A proline, flanked by a leucine and an asparagine, marked the loop at the heart of this site, with hydrophobic strand residues alongside. The target was large ribosomal subunit protein bL21 from Planctomycetota, and the binder was an antibody Fv. All structures and outcomes here were computed, and none came from an assay.

Target sequence: MYAIVRLGNHQFRAEKGETFAVDSLPNTKPGGTLEVTDVLFTANGADVKVGTPTVKGAKVVLEIIRDQKGKKVRFTKFDRTDNYRRKLGHRQTQTLVRVKDIVV

Starting design: VH: EVQLQQPGPVLVKPGASVRMSCKASGYTFTDHNMNWVKQSHGKSLEWIGIIKPNMSLAKYNQKFKGKATLTVDTSSSTAYMELNSLTSEDSAVYYCTRNDEDGGLIQFGAYWGQGTSVTVSS VL: DVVLTQTPLSLPVNIGDQASISCKSTKSLLDSDGNNYLDWYLQKPGQSPQLLIYLASNRFSGVPDRFSGSGSGTDFTLKISRVEAEDLGVYYCFQSVDEPTFGSGTKLEIK

Predicted structure:
Amino acid sequence: MYAIVRLGNHQFRAEKGETFAVDSLPNTKPGGTLEVTDVLFTANGADVKVGTPTVKGAKVVLEIIRDQKGKKVRFTKFDRTDNYRRKLGHRQTQTLVRVKDIVV
Amino acid sequence: EVQLQQPGPVLVKPGASVRMSCKASGYTFTDHNMNWVKQSHGKSLEWIGIIKPNMSLAKYNQKFKGKATLTVDTSSSTAYMELNSLTSEDSAVYYCTRNDEDGGLIQFGAYWGQGTSVTVSS
Amino acid sequence: DVVLTQTPLSLPVNIGDQASISCKSTKSLLDSDGNNYLDWYLQKPGQSPQLLIYLASNRFSGVPDRFSGSGSGTDFTLKISRVEAEDLGVYYCFQSVDEPTFGSGTKLEIK
């Protein structure tokens, strides 16, 4: 059984046990869960459901594995005032998750 | 300026569901996380959950898993919360509230809607 | 669940008095990043909560400097140096080191 979910600008094939990274939410802890309701498609053998745009009542439950650091914005030498402070504060945080369940 | 518009009071019957809205304006809706908070009459506040609108990714308070469902419609800059299987214990004011950041420091609940009063009555 | 205990539950004051509200946590709110994840909100009568202090001691934009937060770990204090009429309402502390929880509230009211 698998689902196609939309996360930001990307679509992912979610199948139980698969891992991937998502943008973090506050207060994530290993063993906790997150839910995705933007489910575009599900397949369970011959039982196929196509979203219009989403499959109503469907969700993907994700287990939190750990937080991890994302990509930092590099500084430029010639841009030292308010831009420097804004660039210093720009850091993406990600959470590594595992597909725990697909609910239809 | 940042505004979160919530509907006025609703009266619902036990066992029904209710879906309430939080229409955001004055900022880029997908850039900031939205929380939902419950306040029973004359009581403290309870955090229900948070949604990341750009990913429709939600985290729930364990108490509200299976009770509340958080969704967004990014085309209308609107967050939604649905409560199912309503009982008198669900009668409360429900707020949406947006986080902010300053210099990498989180400002939890920086902006609040005016709240929607839900009354569950037989 | 992290429990936040506020004292007093009711704090009668005269305008111009100094006020002090305590929040005690069952778990340390100091995270590995060096910040205490403890916030303070004011809910005025008939209004939504409004953020006053974030991360123990930082005043939110537009909050008067008569409000100050202090403390670390499990013990936190909100102080108002000179109470004004617009300060009346219920004060809540809030933690987000774990699953977010609110304190029971402290009602600041005229004596």

Numbering runs sequentially along the antibody's heavy chain (HC) and light chain (LC), and residues without either label belong to the target. At the outset, CDR-H2 supplied most contacts, covering Leu7, Val22, Leu25, Pro26 and Leu34, while LC Asp98 formed a salt bridge with Lys29. Each variant was built on the best design so far, the template, and compared with it.

According to the prediction, isoleucine in place of LC Pro100 made the binder better at holding the target. Both side chains only grazed Asn27, but HC Lys59 gained a hydrogen bond to that residue and HC Phe108 settled against Pro26. Removing the proline may have let CDR-L3 and its neighbours adjust. This variant became the template.

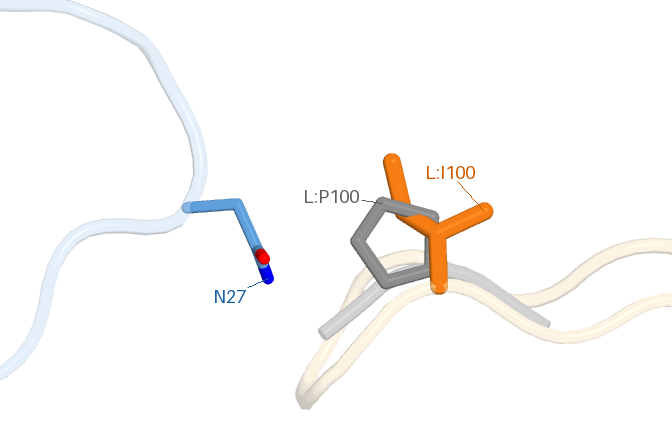
Isoleucine in place of LC Pro100 near Asn27, with the old side chain gray, the new one orange and target residues blue. Only one of the repeated predictions is pictured each time, with dashes for its possible hydrogen bonds; some don't hold up in repeat predictions, and the text doesn't count them.

Glutamate in place of HC Lys52, together with isoleucine in place of LC Val97, likely diminished binding greatly, from what the model said. No reliable pose emerged. The lysine had lain against Asp23 and Leu25 and bonded to the Ser24 backbone, whereas the valine merely brushed Asn27 and Lys29. Putting an acid beside Asp23 seemed the likelier cause, though neither mutation was tried alone.

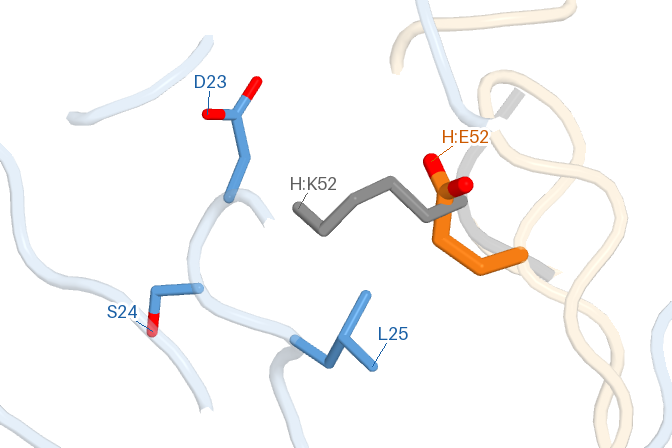
Glutamate in place of HC Lys52, with Asp23, Ser24 and Leu25.

Engineered into the template, proline in place of HC Asn33 sharply loosened predicted binding. The asparagine had made only glancing contact with Leu25 and Pro26, yet the complex could no longer be placed with confidence. Proline restricts the backbone and lacks an amide hydrogen, so it may have distorted CDR-H1.

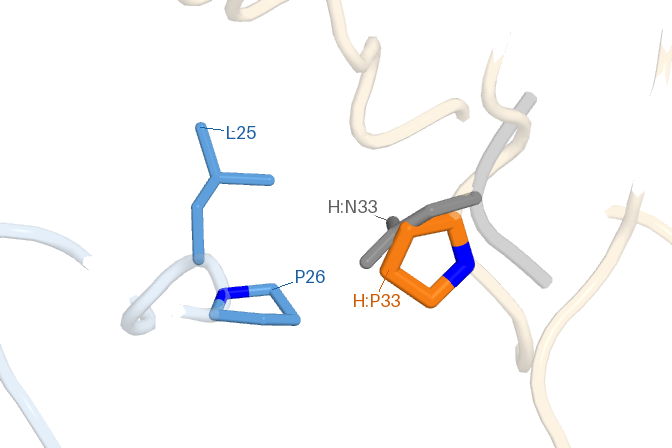
Proline in place of HC Asn33, with Leu25 and Pro26.

With phenylalanine in place of HC Met55, the grip on the target was expected to weaken severely. Methionine had fitted against Leu7, Val22 and Asp23, and the variant had no dependable pose. A rigid ring probably could not follow a surface that suited a flexible chain.

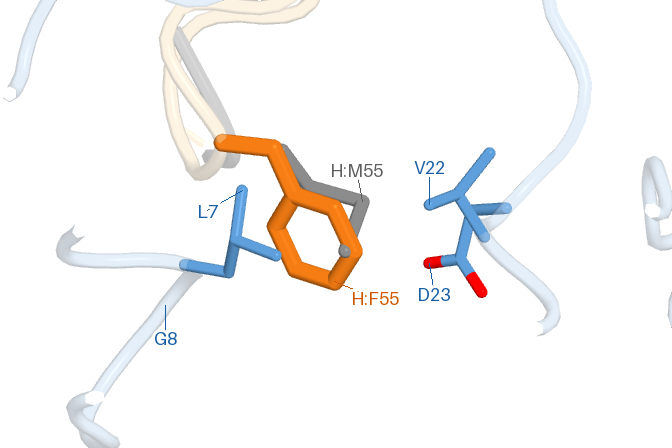
Phenylalanine in place of HC Met55, with Leu7, Gly8, Val22 and Asp23.

The form with asparagine in place of LC Ser96 and glutamate in place of LC Asp98 performed far worse than the template in the model. LC Asn96 traded serine's backbone hydrogen bond to Asn27 for a side-chain one, while LC Glu98 kept its backbone bond and leaned on Lys29. Meanwhile HC Lys59 lost its bond to the Asn27 side chain and HC Phe108 left Pro26. The longer pair may have disturbed the fit around this loop.

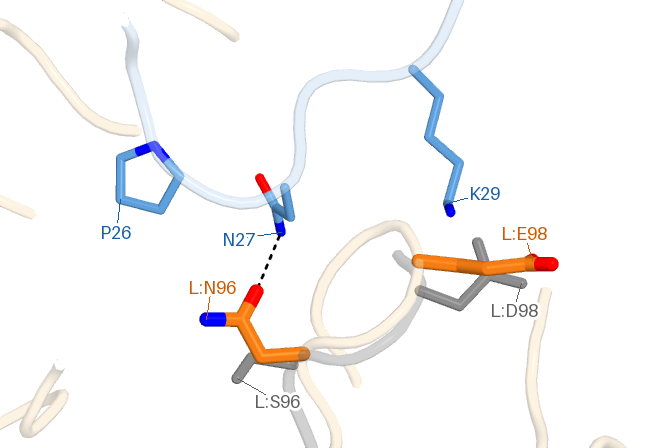
Asparagine in place of LC Ser96 and glutamate in place of LC Asp98, with Pro26, Asn27 and Lys29.

Serine in place of HC Asn54 and lysine in place of LC Tyr37 were predicted to make the binder far better at holding the target. Serine kept the backbone pairing with Gly8 but gave up a hydrogen bond to Asp23, and neither residue at LC 37 touched the target steadily. HC Lys59 exchanged its bond to the Asn27 side chain for one to the Pro26 backbone. These contacts did not explain so large a gain, and both mutations entered the template with the credit undivided.

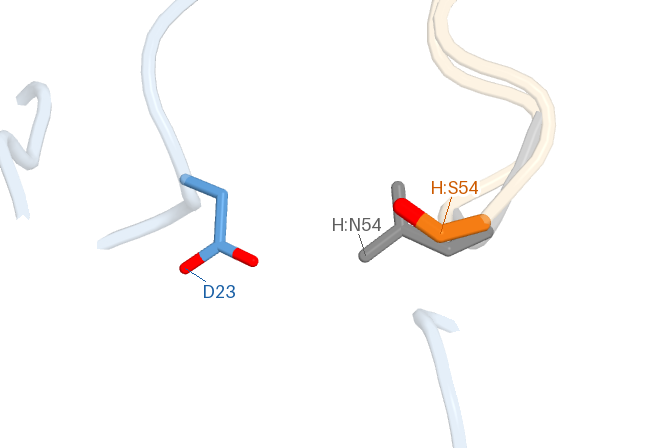
Serine in place of HC Asn54, with Asp23.

The model indicated that lysine in place of HC Ala58 likely diminished binding by a wide margin. The backbone hydrogen bond with Glu35 survived, and the lysine added packing on Glu35 and Thr37 and a bond to Thr37. Confining a long, charged side chain against this strand may have cost more than those contacts returned.

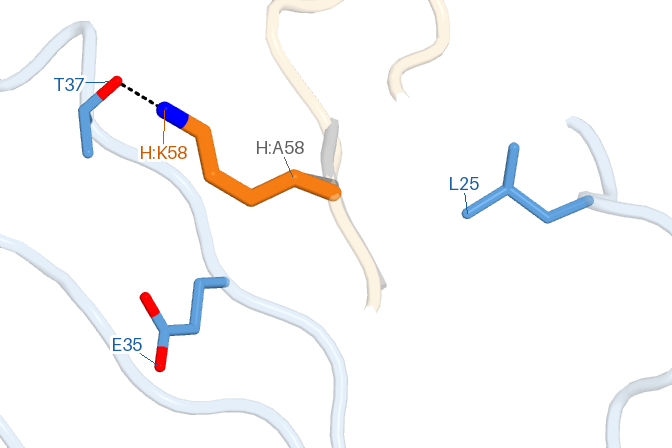
Lysine in place of HC Ala58, with Leu25, Glu35 and Thr37.

Introduced into the template, aspartate in place of LC Ser96 preserved predicted binding. It kept the backbone hydrogen bond to Asn27 and added another through its side chain, a gain perhaps offset by the cost of shedding water from a carboxylate. The template kept its serine.

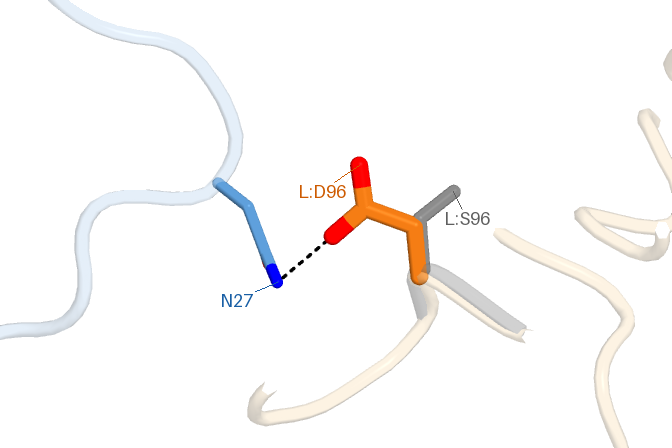
Aspartate in place of LC Ser96 beside Asn27, with the old binder laid onto the new pose.

When arginine was put in place of HC Leu57, the computed hold on the target weakened drastically. Leucine had nestled among Val22, Leu25 and Leu34, and arginine yielded no trustworthy pose. That hydrophobic patch presumably had little to offer a bulky, charged group.

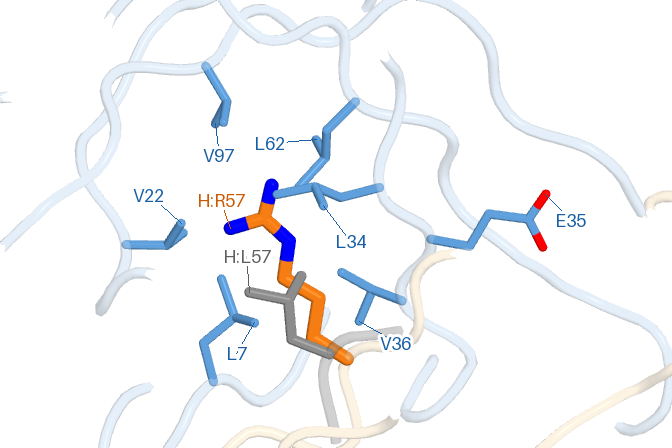
Arginine in place of HC Leu57, laid onto the earlier pose, with target residues including Val22, Leu34 and Val36.

The form with phenylalanine in place of HC Leu57 was also predicted to perform far worse than the template. Leucine's three-way packing again gave way to an uncertain pose. Since phenylalanine is hydrophobic too, size and shape appeared to matter as well.

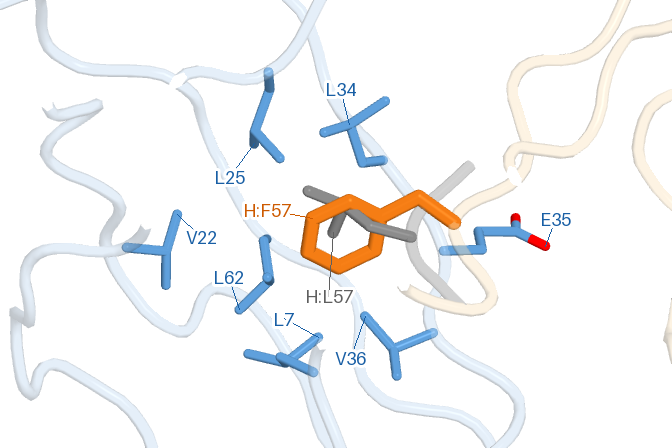
Phenylalanine in place of HC Leu57, with the patch around Val22, Leu25 and Leu34.

By the prediction, isoleucine in place of HC Asn33 left the binder no better or worse at holding the target. It packed on Pro26, which asparagine had only skimmed, and HC Lys59 moved from the Pro26 backbone toward Asn27 and Thr28. However, HC Lys52 lost its bond to Ser24 and HC Ile106 came off Pro26. The exchanges apparently cancelled, and the mutation was not kept.

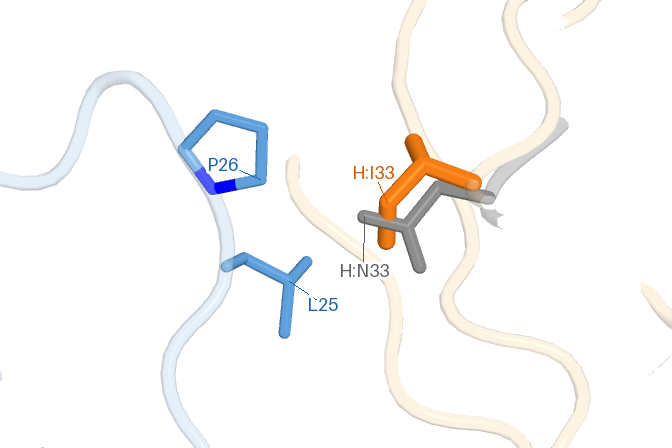
Isoleucine in place of HC Asn33, with Leu25 and Pro26.

From what the model said, leucine in place of LC Glu99 likely diminished binding. Neither residue did more than brush Asn27. HC Thr71 gained contact with Thr37, but LC Asp98 lost its backbone bond to Asn27, which suggested an unhelpful shift in CDR-L3.

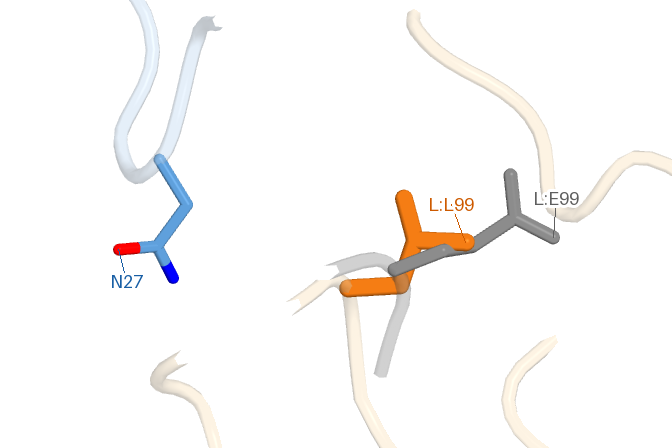
Leucine in place of LC Glu99, with Asn27.

Built into the template together, threonine in place of HC Ser54 and methionine in place of HC Ala58 loosened modelled binding. Their backbone bonds to Gly8 and Glu35 held, and methionine packed on Glu35 and Thr37, but HC Ile106 lost Pro26. The result echoed the earlier long side chain at HC 58, although threonine may have contributed.

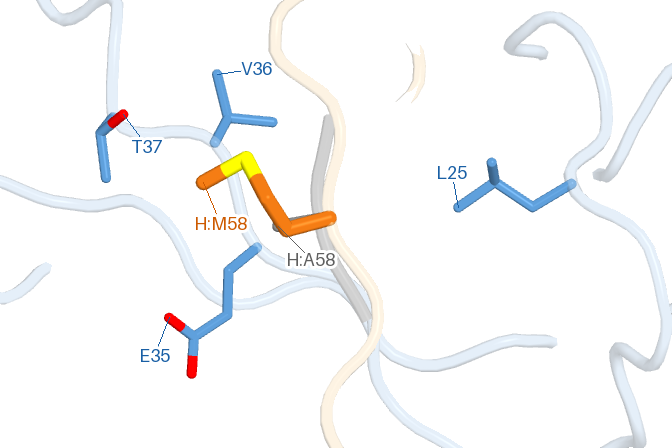
Methionine in place of HC Ala58, with Leu25, Glu35, Val36 and Thr37.

With glutamine in place of HC Leu57, contact with the target was expected to weaken greatly. No convincing pose replaced leucine's packing on Val22, Leu25 and Leu34. Glutamine is close to leucine in size, so its polar amide was the probable liability.

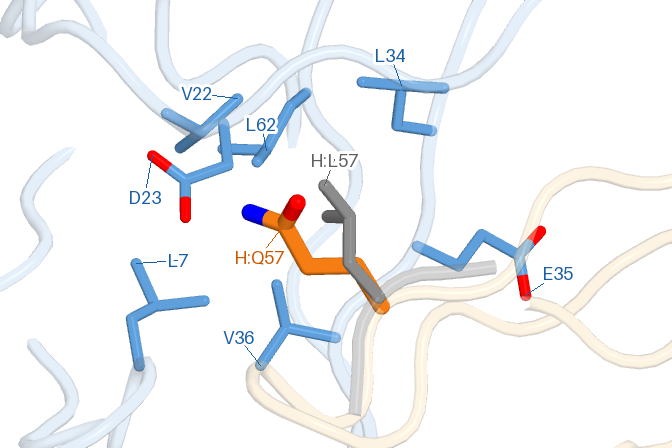
Glutamine in place of HC Leu57, laid onto the earlier pose, with target residues including Leu7, Val22 and Leu34.

The form with valine in place of HC Leu57 and glutamine in place of LC Glu99 performed worse than the template in the calculation. Valine retained Leu34 but reached neither Val22 nor Leu25, and HC Lys59 lost its bond to the Pro26 backbone. Glutamine, like glutamate, stayed on the fringe of Asn27. An underfilled patch was a plausible cause, though the two effects were not separated.

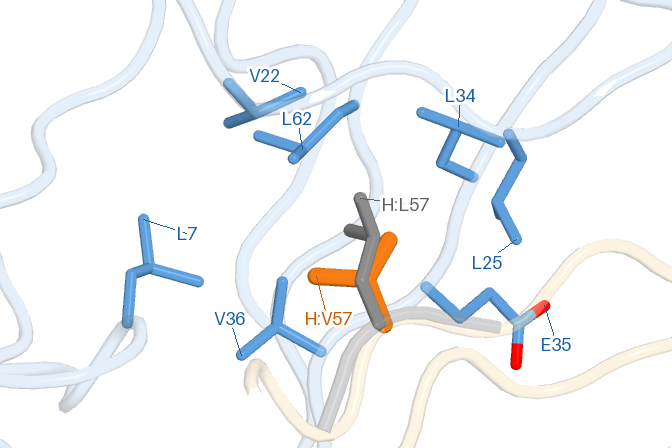
Valine in place of HC Leu57, with the patch around Val22, Leu25 and Leu34.

According to the prediction, tryptophan in place of HC Phe108 made the binder better at holding the target. In this template the phenylalanine had no steady contact, whereas the larger indole reached Pro26 and Asn27, plausibly because proline sits well against an aromatic face. LC Ile100 now packed on Asn27, and HC Lys59 left the Pro26 backbone to bond with the Asn27 side chain and rest on Thr28. The tryptophan was carried forward.

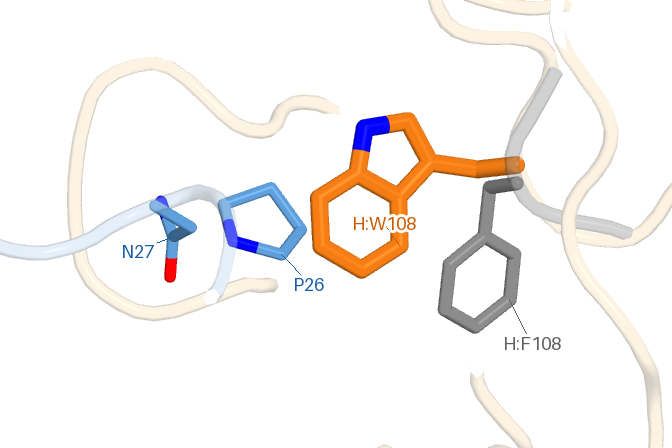
Tryptophan in place of HC Phe108, with Pro26 and Asn27.

Serine in place of HC Gly103, with glutamate in place of LC Asp31, likely had no real effect on binding, the model suggested. HC 103 remained without steady contact, and either acid only grazed Lys29. HC Ser54 regained a backbone bond to Gly8, but both mutated positions seemed peripheral, and the template stood.

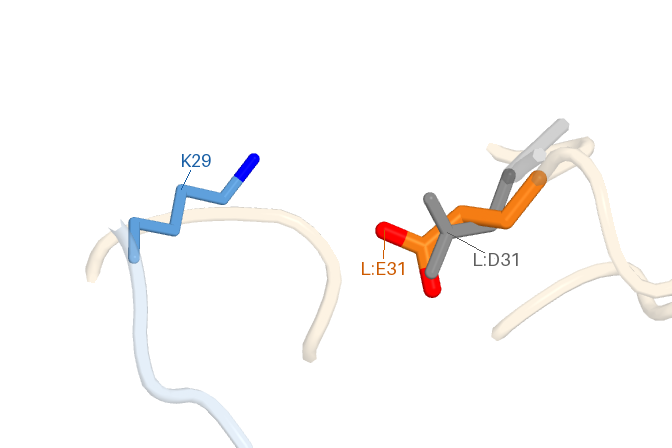
Glutamate in place of LC Asp31, with Lys29.

The best design thus carried HC Ser54, HC Trp108, LC Lys37 and LC Ile100. It had a confidently modelled interface and was predicted to bind far better than the starting design.

Final design: VH: EVQLQQPGPVLVKPGASVRMSCKASGYTFTDHNMNWVKQSHGKSLEWIGIIKPSMSLAKYNQKFKGKATLTVDTSSSTAYMELNSLTSEDSAVYYCTRNDEDGGLIQWGAYWGQGTSVTVSS VL: DVVLTQTPLSLPVNIGDQASISCKSTKSLLDSDGNNKLDWYLQKPGQSPQLLIYLASNRFSGVPDRFSGSGSGTDFTLKISRVEAEDLGVYYCFQSVDEITFGSGTKLEIK

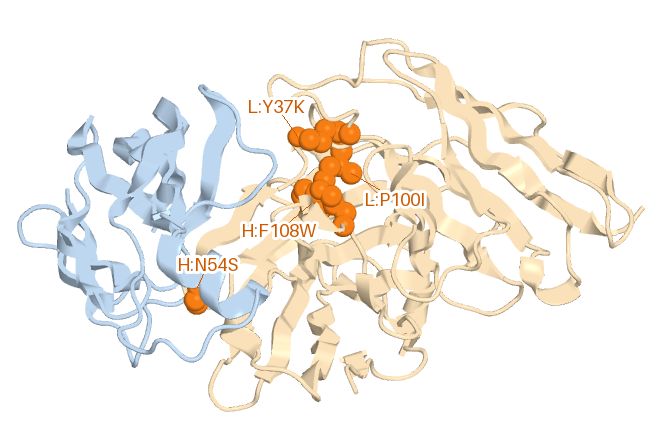
The final complex, with the target pale blue, the binder pale orange and side chains that differ from the start as orange spheres.

For this target, the predictions favored a closely fitted CDR-H2: leucine at HC 57 among Val22, Leu25 and Leu34, flexible methionine at HC 55 against Leu7, lysine at HC 52 beside Asp23, and a small residue at HC 58, whose backbone paired with Glu35. They also favored enclosing Pro26 and Asn27 with a large aromatic at HC 108 and isoleucines at HC 50, HC 106 and LC 100, while HC Lys59 and the CDR-L3 backbone supplied hydrogen bonds. HC Ser54 and LC Lys37 were supported only as a pair. The predictions argued against charged, polar or aromatic replacements at HC 57, phenylalanine at HC 55, long side chains at HC 58, proline at HC 33 and leucine at LC 99. Less certainly, they discouraged an acid at HC 52, valine at HC 57 and lengthening LC 96 and LC 98 together.